Q: An aspartate on a helix stands out at this site, with both chains of an antibody Fv reaching toward it. The target is a zinc ribbon domain-containing protein from Gammaproteobacteria, possibly just one domain of it.

The target sequence is: MPTYDYHCKANNQIIEVKHSMKEKLETWGELCDKAKINIGNTPAGAEITRIITQCHVNTTSPPMKITDILPK

The starting Fv is: VH: DVQLQESGPGLVKPSQSLSLTCSVTGYSITSEDSWNWIRQFPGNKLEWMGYIVSVGYTKYNPSLKNRVSITRDTSKNQFFLKLNSVTAEDTARYYCTRYDRSGLYWGQGTLVTVSA VL: DIVMTQSQKFMSTSVGDRVSITCKASQNIYNNLAWYQQKPGQSPKLLIYSASNRATGVPDRFTGSGSGTDFTLTINNMKSEDLADYFCQQNNNRPFTFGAGTKLELK

In silico complex, binder last:
């Protein structure tokens, strides 16, 4: 199964998950279930966005965090 | 202001299904919050039963052994609880709640008694 | 399941006192803990979220502290309207779970 990266704006986390190309994760609660992680205090309905974690070829940064690839 | 109001039968016979409605005013249930059912037993013990989110995704407490179902009707701004195969142990005050980032906001609760 | 333990079932206090109510989680829940107040005949009301943040409209005599497994709700300058049941609740992972509650009584 392909690997996908999701960003949750409500808590600024990026989570990597594997799921079928036919599935679409739309909320934090779904992402936590698929990734088998604790939900924490972020509401289950919080929006998530699929993202590309690899930067442009012109970046020389070390391994990236959420704060390295998304606007603050 | 946001208000949650539970409604439904106060008396249910054993082996039947308990059905409750939460009517939400002042706020859309299509928001990013989660919409929960929590019950309080005699003796004050609280139990989270499950939630539904805006896109229809649900999560339930495994303790309810698949007897619970939560649904929503966004056109009426309502969400619903169904609990199957009830027994006297399901006698409780049932609350609907909204969870935003700061915590749970509770309705007034409705007492449901399971008795022959 | 994460077990939330409130070891004090009842606490006797007087108006003006400082009261501390404890809650212990069976595993690390970080700061994912809320406190609720329930007065007789009423629904629970959110007091504290994320272990230490007061909800809107909650007087600043209510403070929450702790992280990890050990948490405390403190009421400074206790008032008669603070006589209630107090519940802690973890929201670290599903199923969400509550403590059994602490009833605050007058001496």

How do the two fit together?

A: All structures and binding effects here are predictions, with no measurement behind them. Numbering runs sequentially along each chain. That aspartate, target D33, forms salt bridges with heavy K59 and light R94, and the Fv also lies along the target loop from N38 to E47. Each candidate is compared with the reference, the best design so far, which is initially the starting Fv.

Q: What happens with heavy Y57R + light N32D?

A: The candidate is predicted to bind more weakly. In the reference, heavy Y57 in CDR-H2 rests on target E30 and hydrogen-bonds to D33, while light N32 in CDR-L1 touches G40 and bonds to the N41 backbone. Arginine might seem suited to the acidic helix, but no reliable pose emerges, and neither swap can be singled out.

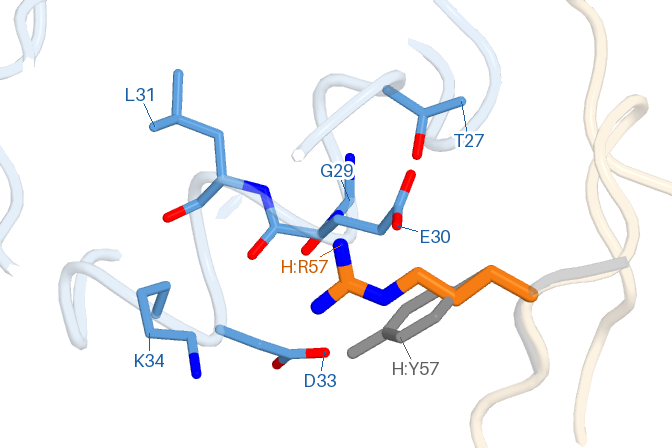
Heavy Y57R is overlaid on the reference pose near target E30 and D33, with the old side chain gray, the new one orange and target residues blue. These views use one predicted model apiece and draw its polar contacts as dashes; the discussion ignores those that don't recur across predictions.

Q: And heavy E32R + light R94Y?

A: This pair is computed to be unfavorable. Heavy E32 in CDR-H1 lies along target G45, A46 and E47, bonding to their backbone despite sharing a negative charge with E47. Light R94 in CDR-L3 pairs with D33 and leans on I39. Tyrosine cannot form that salt bridge, though the new arrangement is too uncertain to assign blame.

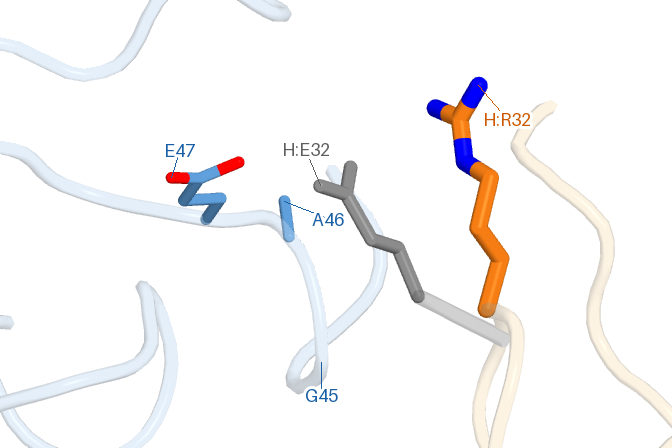
Heavy E32R is placed on the reference pose beside target G45, A46 and E47.

Q: What about heavy E32R alone?

A: It is predicted to bind much more weakly. Reversing the charge should remove the repulsion from target E47, yet the model finds no settled placement. Perhaps, in this reference, the hold on the G45 to E47 backbone depends on how the glutamate fits.

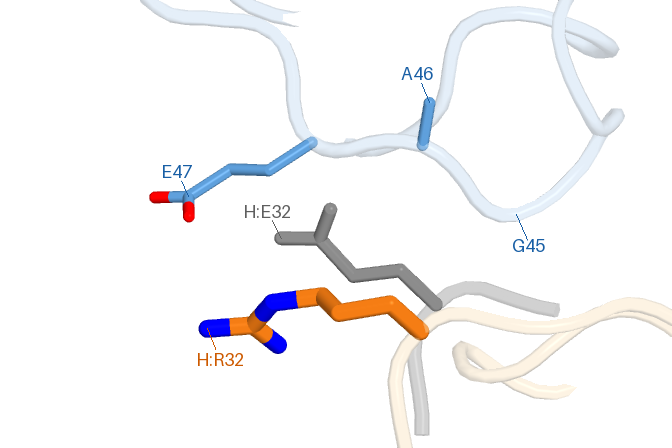
Target G45, A46 and E47 appear with heavy E32R superimposed on the reference pose.

Q: How does heavy E32R + light N93A fare?

A: The combination is computed to be strongly unfavorable. Light N93 in CDR-L3 touches and hydrogen-bonds to target N38, and alanine has no side-chain group for that bond. The pose is unresolved, and since heavy E32R alone already does badly, this says little about the alanine.

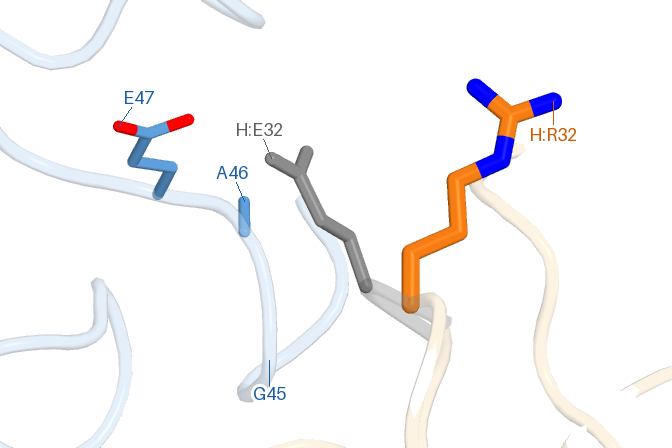
An overlay shows heavy E32R next to target G45, A46 and E47.

Q: What does light N91Y do?

A: This candidate is predicted to bind more weakly. Light N91 in CDR-L3 only grazes target I39, G40 and N41. A bulky ring might crowd that loop, but there is no dependable structure to confirm it.

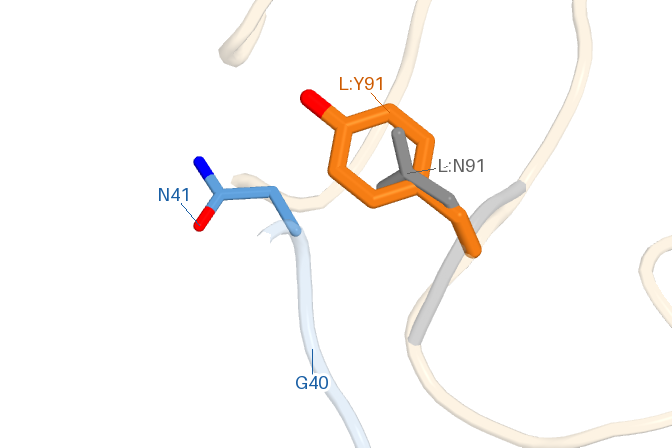
Light N91Y is laid onto the reference pose near target G40 and N41.

Q: Suppose the swaps are heavy E32R + light Y30N?

A: Together they are computed to be unfavorable. Light Y30 in CDR-L1 has no lasting contact with the target, so the known contacts at stake are those of heavy E32. With the binding geometry uncertain, nothing explains why the setback is smaller than for heavy E32R alone.

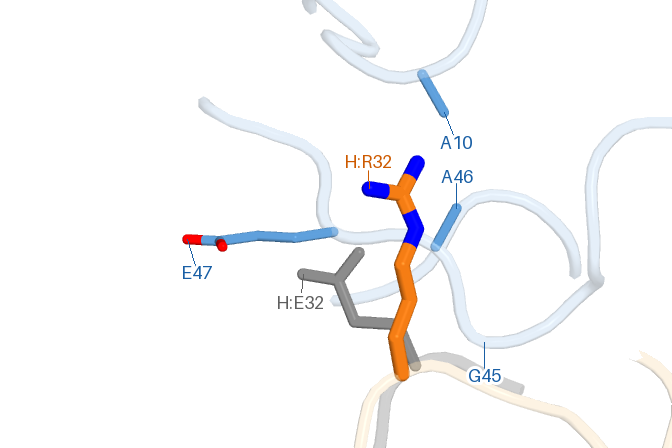
Heavy E32R is overlaid among target A10, G45, A46 and E47.

Q: How about heavy Y99F?

A: The Fv is predicted to bind more weakly. Heavy Y99 in CDR-H3 sits against target N41 and P43 and hydrogen-bonds to the N41 backbone. Phenylalanine keeps the ring but lacks the hydroxyl, suggesting that this polar anchor matters, although the candidate cannot be placed with confidence.

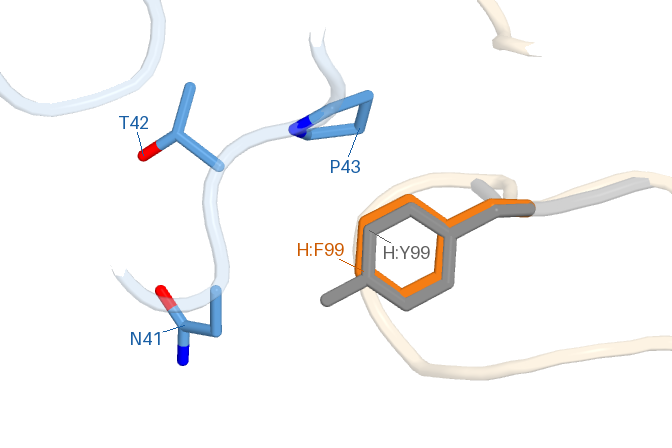
Heavy Y99F is superimposed on the reference pose by target N41, T42 and P43.

Q: What comes of heavy E32V?

A: That swap is computed to be unfavorable. Valine removes the like charge near target E47, but it is short, branched and unable to hydrogen-bond through its side chain. No clear pose results, so relieving the repulsion is apparently not enough here.

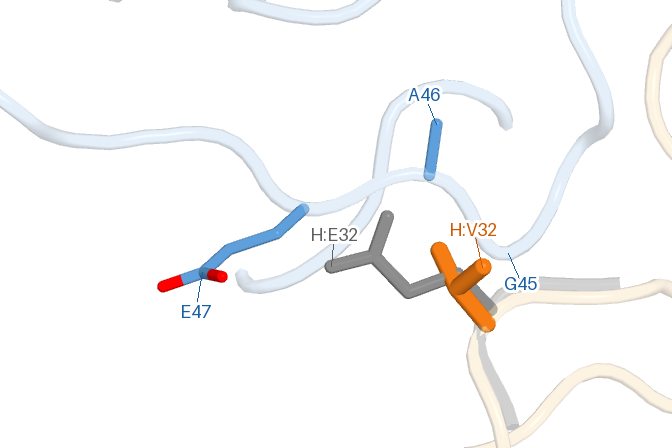
An overlay places heavy E32V beside target G45, A46 and E47.

Q: And heavy Y57I?

A: This one is predicted to bind far more weakly. Isoleucine offers neither the flat ring that covers target E30 nor the hydroxyl that can reach D33. Its placement is undetermined, but together with the arginine candidate it hints that the helix suits a ring with a polar tip.

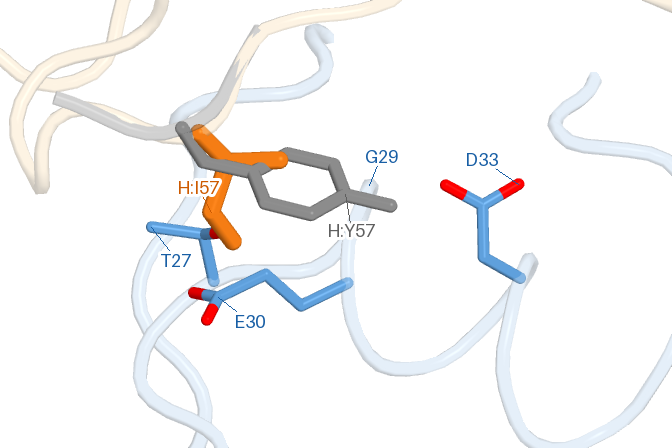
Heavy Y57I is set on the reference pose near target T27, G29, E30 and D33.

Q: What is the effect of heavy Y51Q?

A: It is computed to be unfavorable. Heavy Y51 in CDR-H2 presses against target A44. A flexible, polar glutamine probably makes a poorer wall for that methyl group, though the model gives no trustworthy view of it.

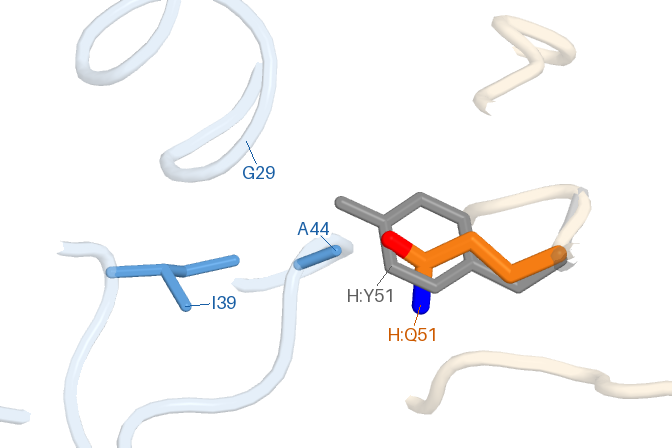
Target G29, I39 and A44 are drawn with heavy Y51Q overlaid on the reference pose.

Q: What about light N93A + R94Y?

A: The candidate is predicted to bind much more weakly. These neighbors give up the groups that hydrogen-bond to target N38 and pair with D33, and no convincing pose remains. Both candidates carrying light R94Y fall behind, which fits a useful salt bridge, but neither isolates that swap.

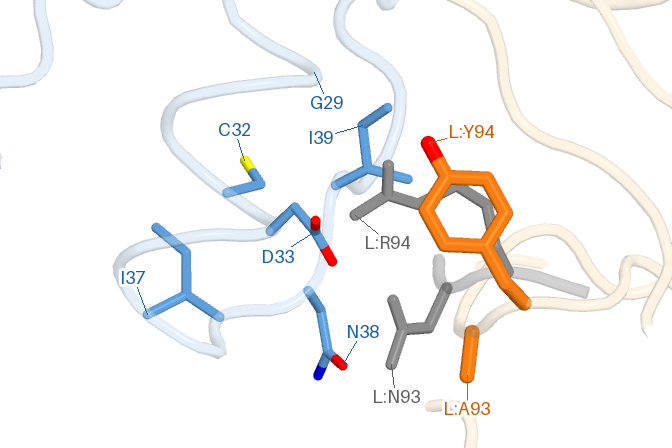
Light N93A + R94Y is shown near target D33, N38 and I39.

Q: How does light N93S + F96L turn out?

A: The pair is computed to be highly unfavorable. Serine shortens the side chain facing target N38, while leucine replaces the CDR-L3 ring that rests on I39. Thinner hydrophobic cover for I39 is a plausible cause, but the pose is unclear and the effects cannot be separated.

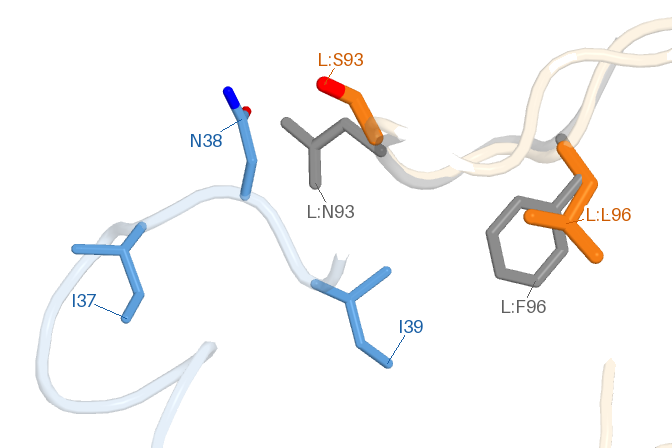
Light N93S + F96L is laid onto the reference pose by target I37, N38 and I39.

Q: And heavy S34D + light N93A?

A: This candidate is predicted to bind much more tightly, and it becomes the reference. Heavy S34 in CDR-H1 only brushes target P43 and A44. Aspartate settles against both and hydrogen-bonds to the backbone of A44 and G45, plausibly because its carboxylate accepts bonds from exposed NH groups.

Light A93 still touches target N38 but loses the hydrogen bond. Light N92 stops packing against N38, and heavy E32 loses its main-chain bonds to G45 and A46. The new bonds suggest the aspartate drives the gain, though this comparison alone cannot divide the credit.

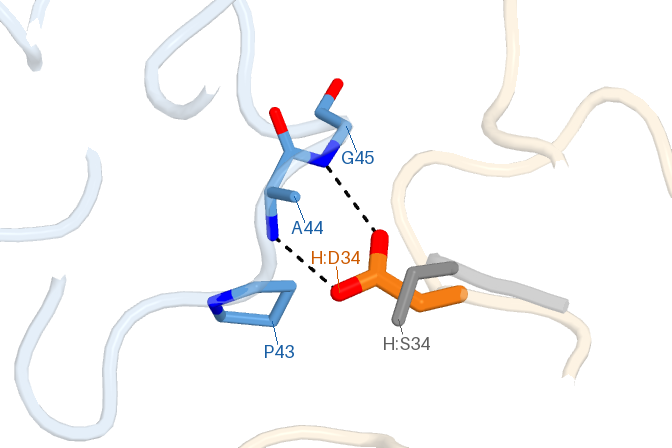
Heavy S34D is shown with target P43, A44 and G45.

Q: From that reference, what does heavy Y99G do?

A: The swap is computed to be very unfavorable. Glycine removes the ring lying on target N41 and P43 along with the hydroxyl, and it may loosen CDR-H3. The complex is poorly defined, but the result agrees with heavy Y99F in pointing to the whole tyrosine as useful.

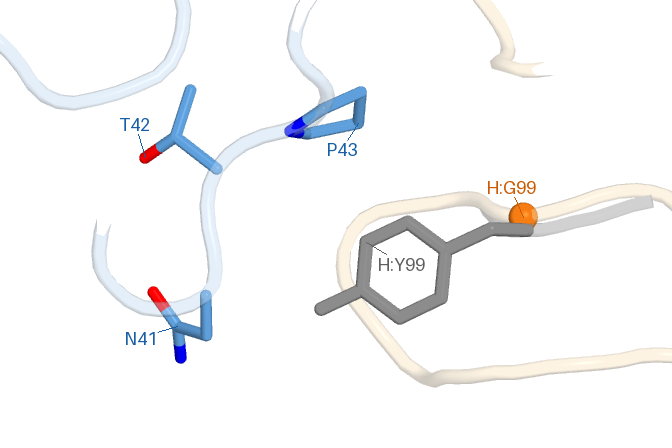
Heavy Y99G appears beside target N41, T42 and P43.

Q: What about heavy E32R on this reference?

A: Here it is predicted to bind more tightly, so the candidate becomes the reference, carrying heavy E32R + S34D and light N93A. The glutamate's bond to the target E47 backbone, its contact with A46 and its like charge all go. Arginine bonds to the backbone of E26 and G45 and still lies against G45 and E47, though without a salt bridge. Heavy V55 gains contact with E26, and heavy Y57 bonds to the G29 backbone.

This design differs only by heavy S34D from the heavy E32R + light N93A candidate that fared so badly. The inference is that heavy D34 anchors the target loop, freeing position 32 to reach elsewhere.

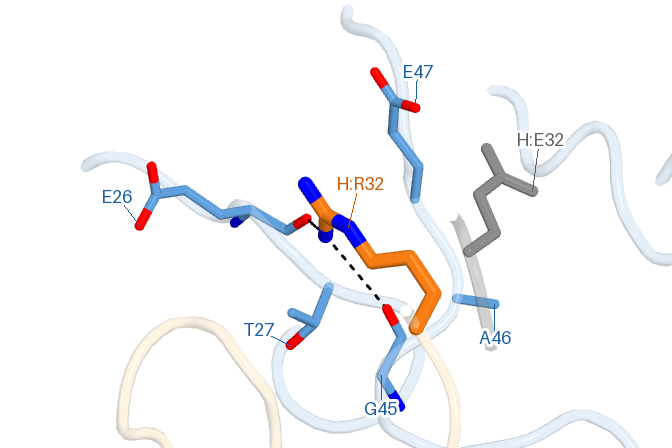
Heavy E32R is shown among target E26, T27, G45, A46 and E47.

Q: How does light N92V do?

A: It is predicted to bind far more weakly. In CDR-L3, valine keeps the asparagine's main-chain bonds to target I39 and G40 and adds packing on N38 and G40, while heavy R32 picks up A46. However, light A93 loses touch with N38, and heavy Y57 loses its bond to G29. The branched side chain may shift the fit, but these contacts do not readily explain so large a drop.

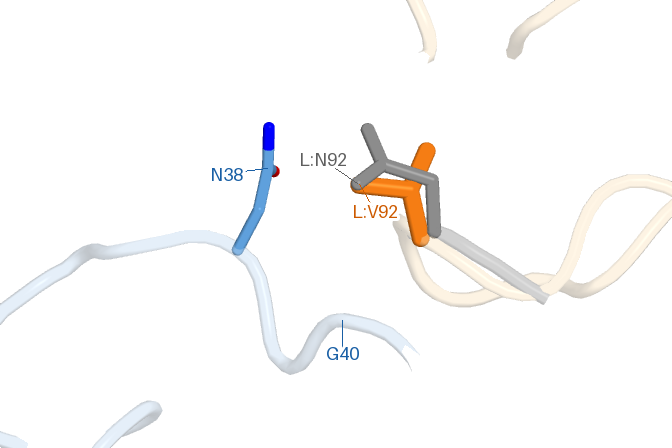
Light N92V is drawn with target N38 and G40.

Q: And heavy D34T?

A: That swap is computed to be strongly unfavorable. Threonine lacks the carboxylate that appears to grip the backbone of target A44 and G45, and no firm pose is found. Like the original serine, it offers a short-reaching hydroxyl, which seems a poor substitute.

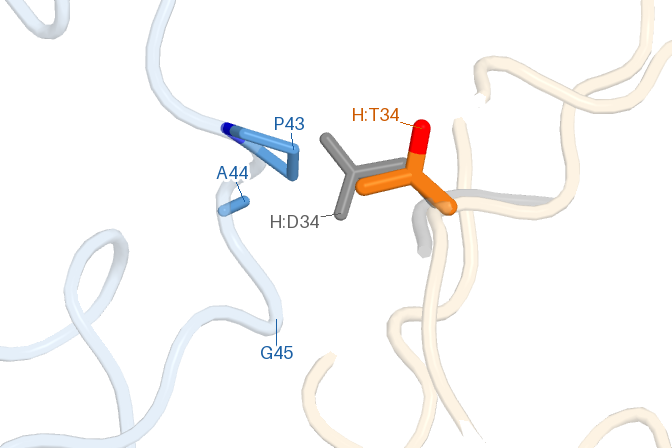
Heavy D34T is overlaid on the reference pose near target P43, A44 and G45.

Q: Which design is best overall?

A: The one with heavy E32R + S34D and light N93A. It is predicted to bind much more tightly than the starting Fv, with moderate confidence in the modelled interface.

Its sequence is: VH: DVQLQESGPGLVKPSQSLSLTCSVTGYSITSRDDWNWIRQFPGNKLEWMGYIVSVGYTKYNPSLKNRVSITRDTSKNQFFLKLNSVTAEDTARYYCTRYDRSGLYWGQGTLVTVSA VL: DIVMTQSQKFMSTSVGDRVSITCKASQNIYNNLAWYQQKPGQSPKLLIYSASNRATGVPDRFTGSGSGTDFTLTINNMKSEDLADYFCQQNNARPFTFGAGTKLELK

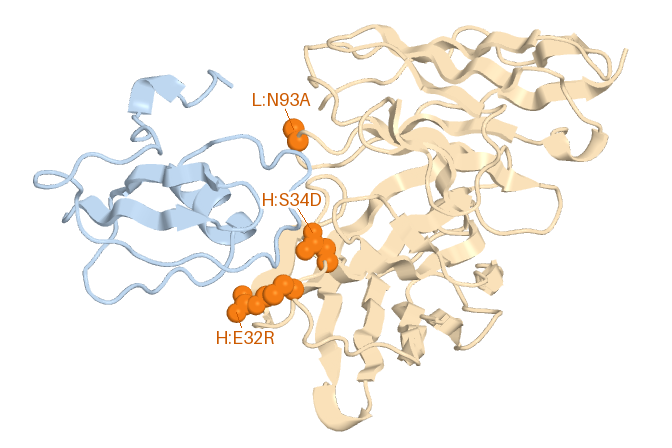
The whole final complex has the target in pale blue, the binder in pale orange and the side chains that differ from the start as orange spheres.

Q: What does this target want from a binder?

A: The predictions favor side chains that hydrogen-bond to its exposed loop backbone: aspartate at heavy 34 for target A44 and G45, and tyrosine at heavy 99 for N41. Arginine at heavy 32, reaching E26 and G45, is favored only with that aspartate in place. They also favor tyrosine at heavy 51 against target A44 and at heavy 57 against the helix.

In the best model, heavy K59 and light R94 supply positive charge for target D33, light F96 covers I39, and the light N92 main chain pairs with I39 and G40, though the side chains at heavy 59 and light 94 and 96 are never varied alone. Alanine is accommodated at light 93.

The computed results argue against stripping rings or hydroxyls from those tyrosines, or putting tyrosine at light 91, valine at light 92 or threonine at heavy 34. They also warn against choosing a swap by charge alone, since the same arginine can hurt or help depending on its neighbors.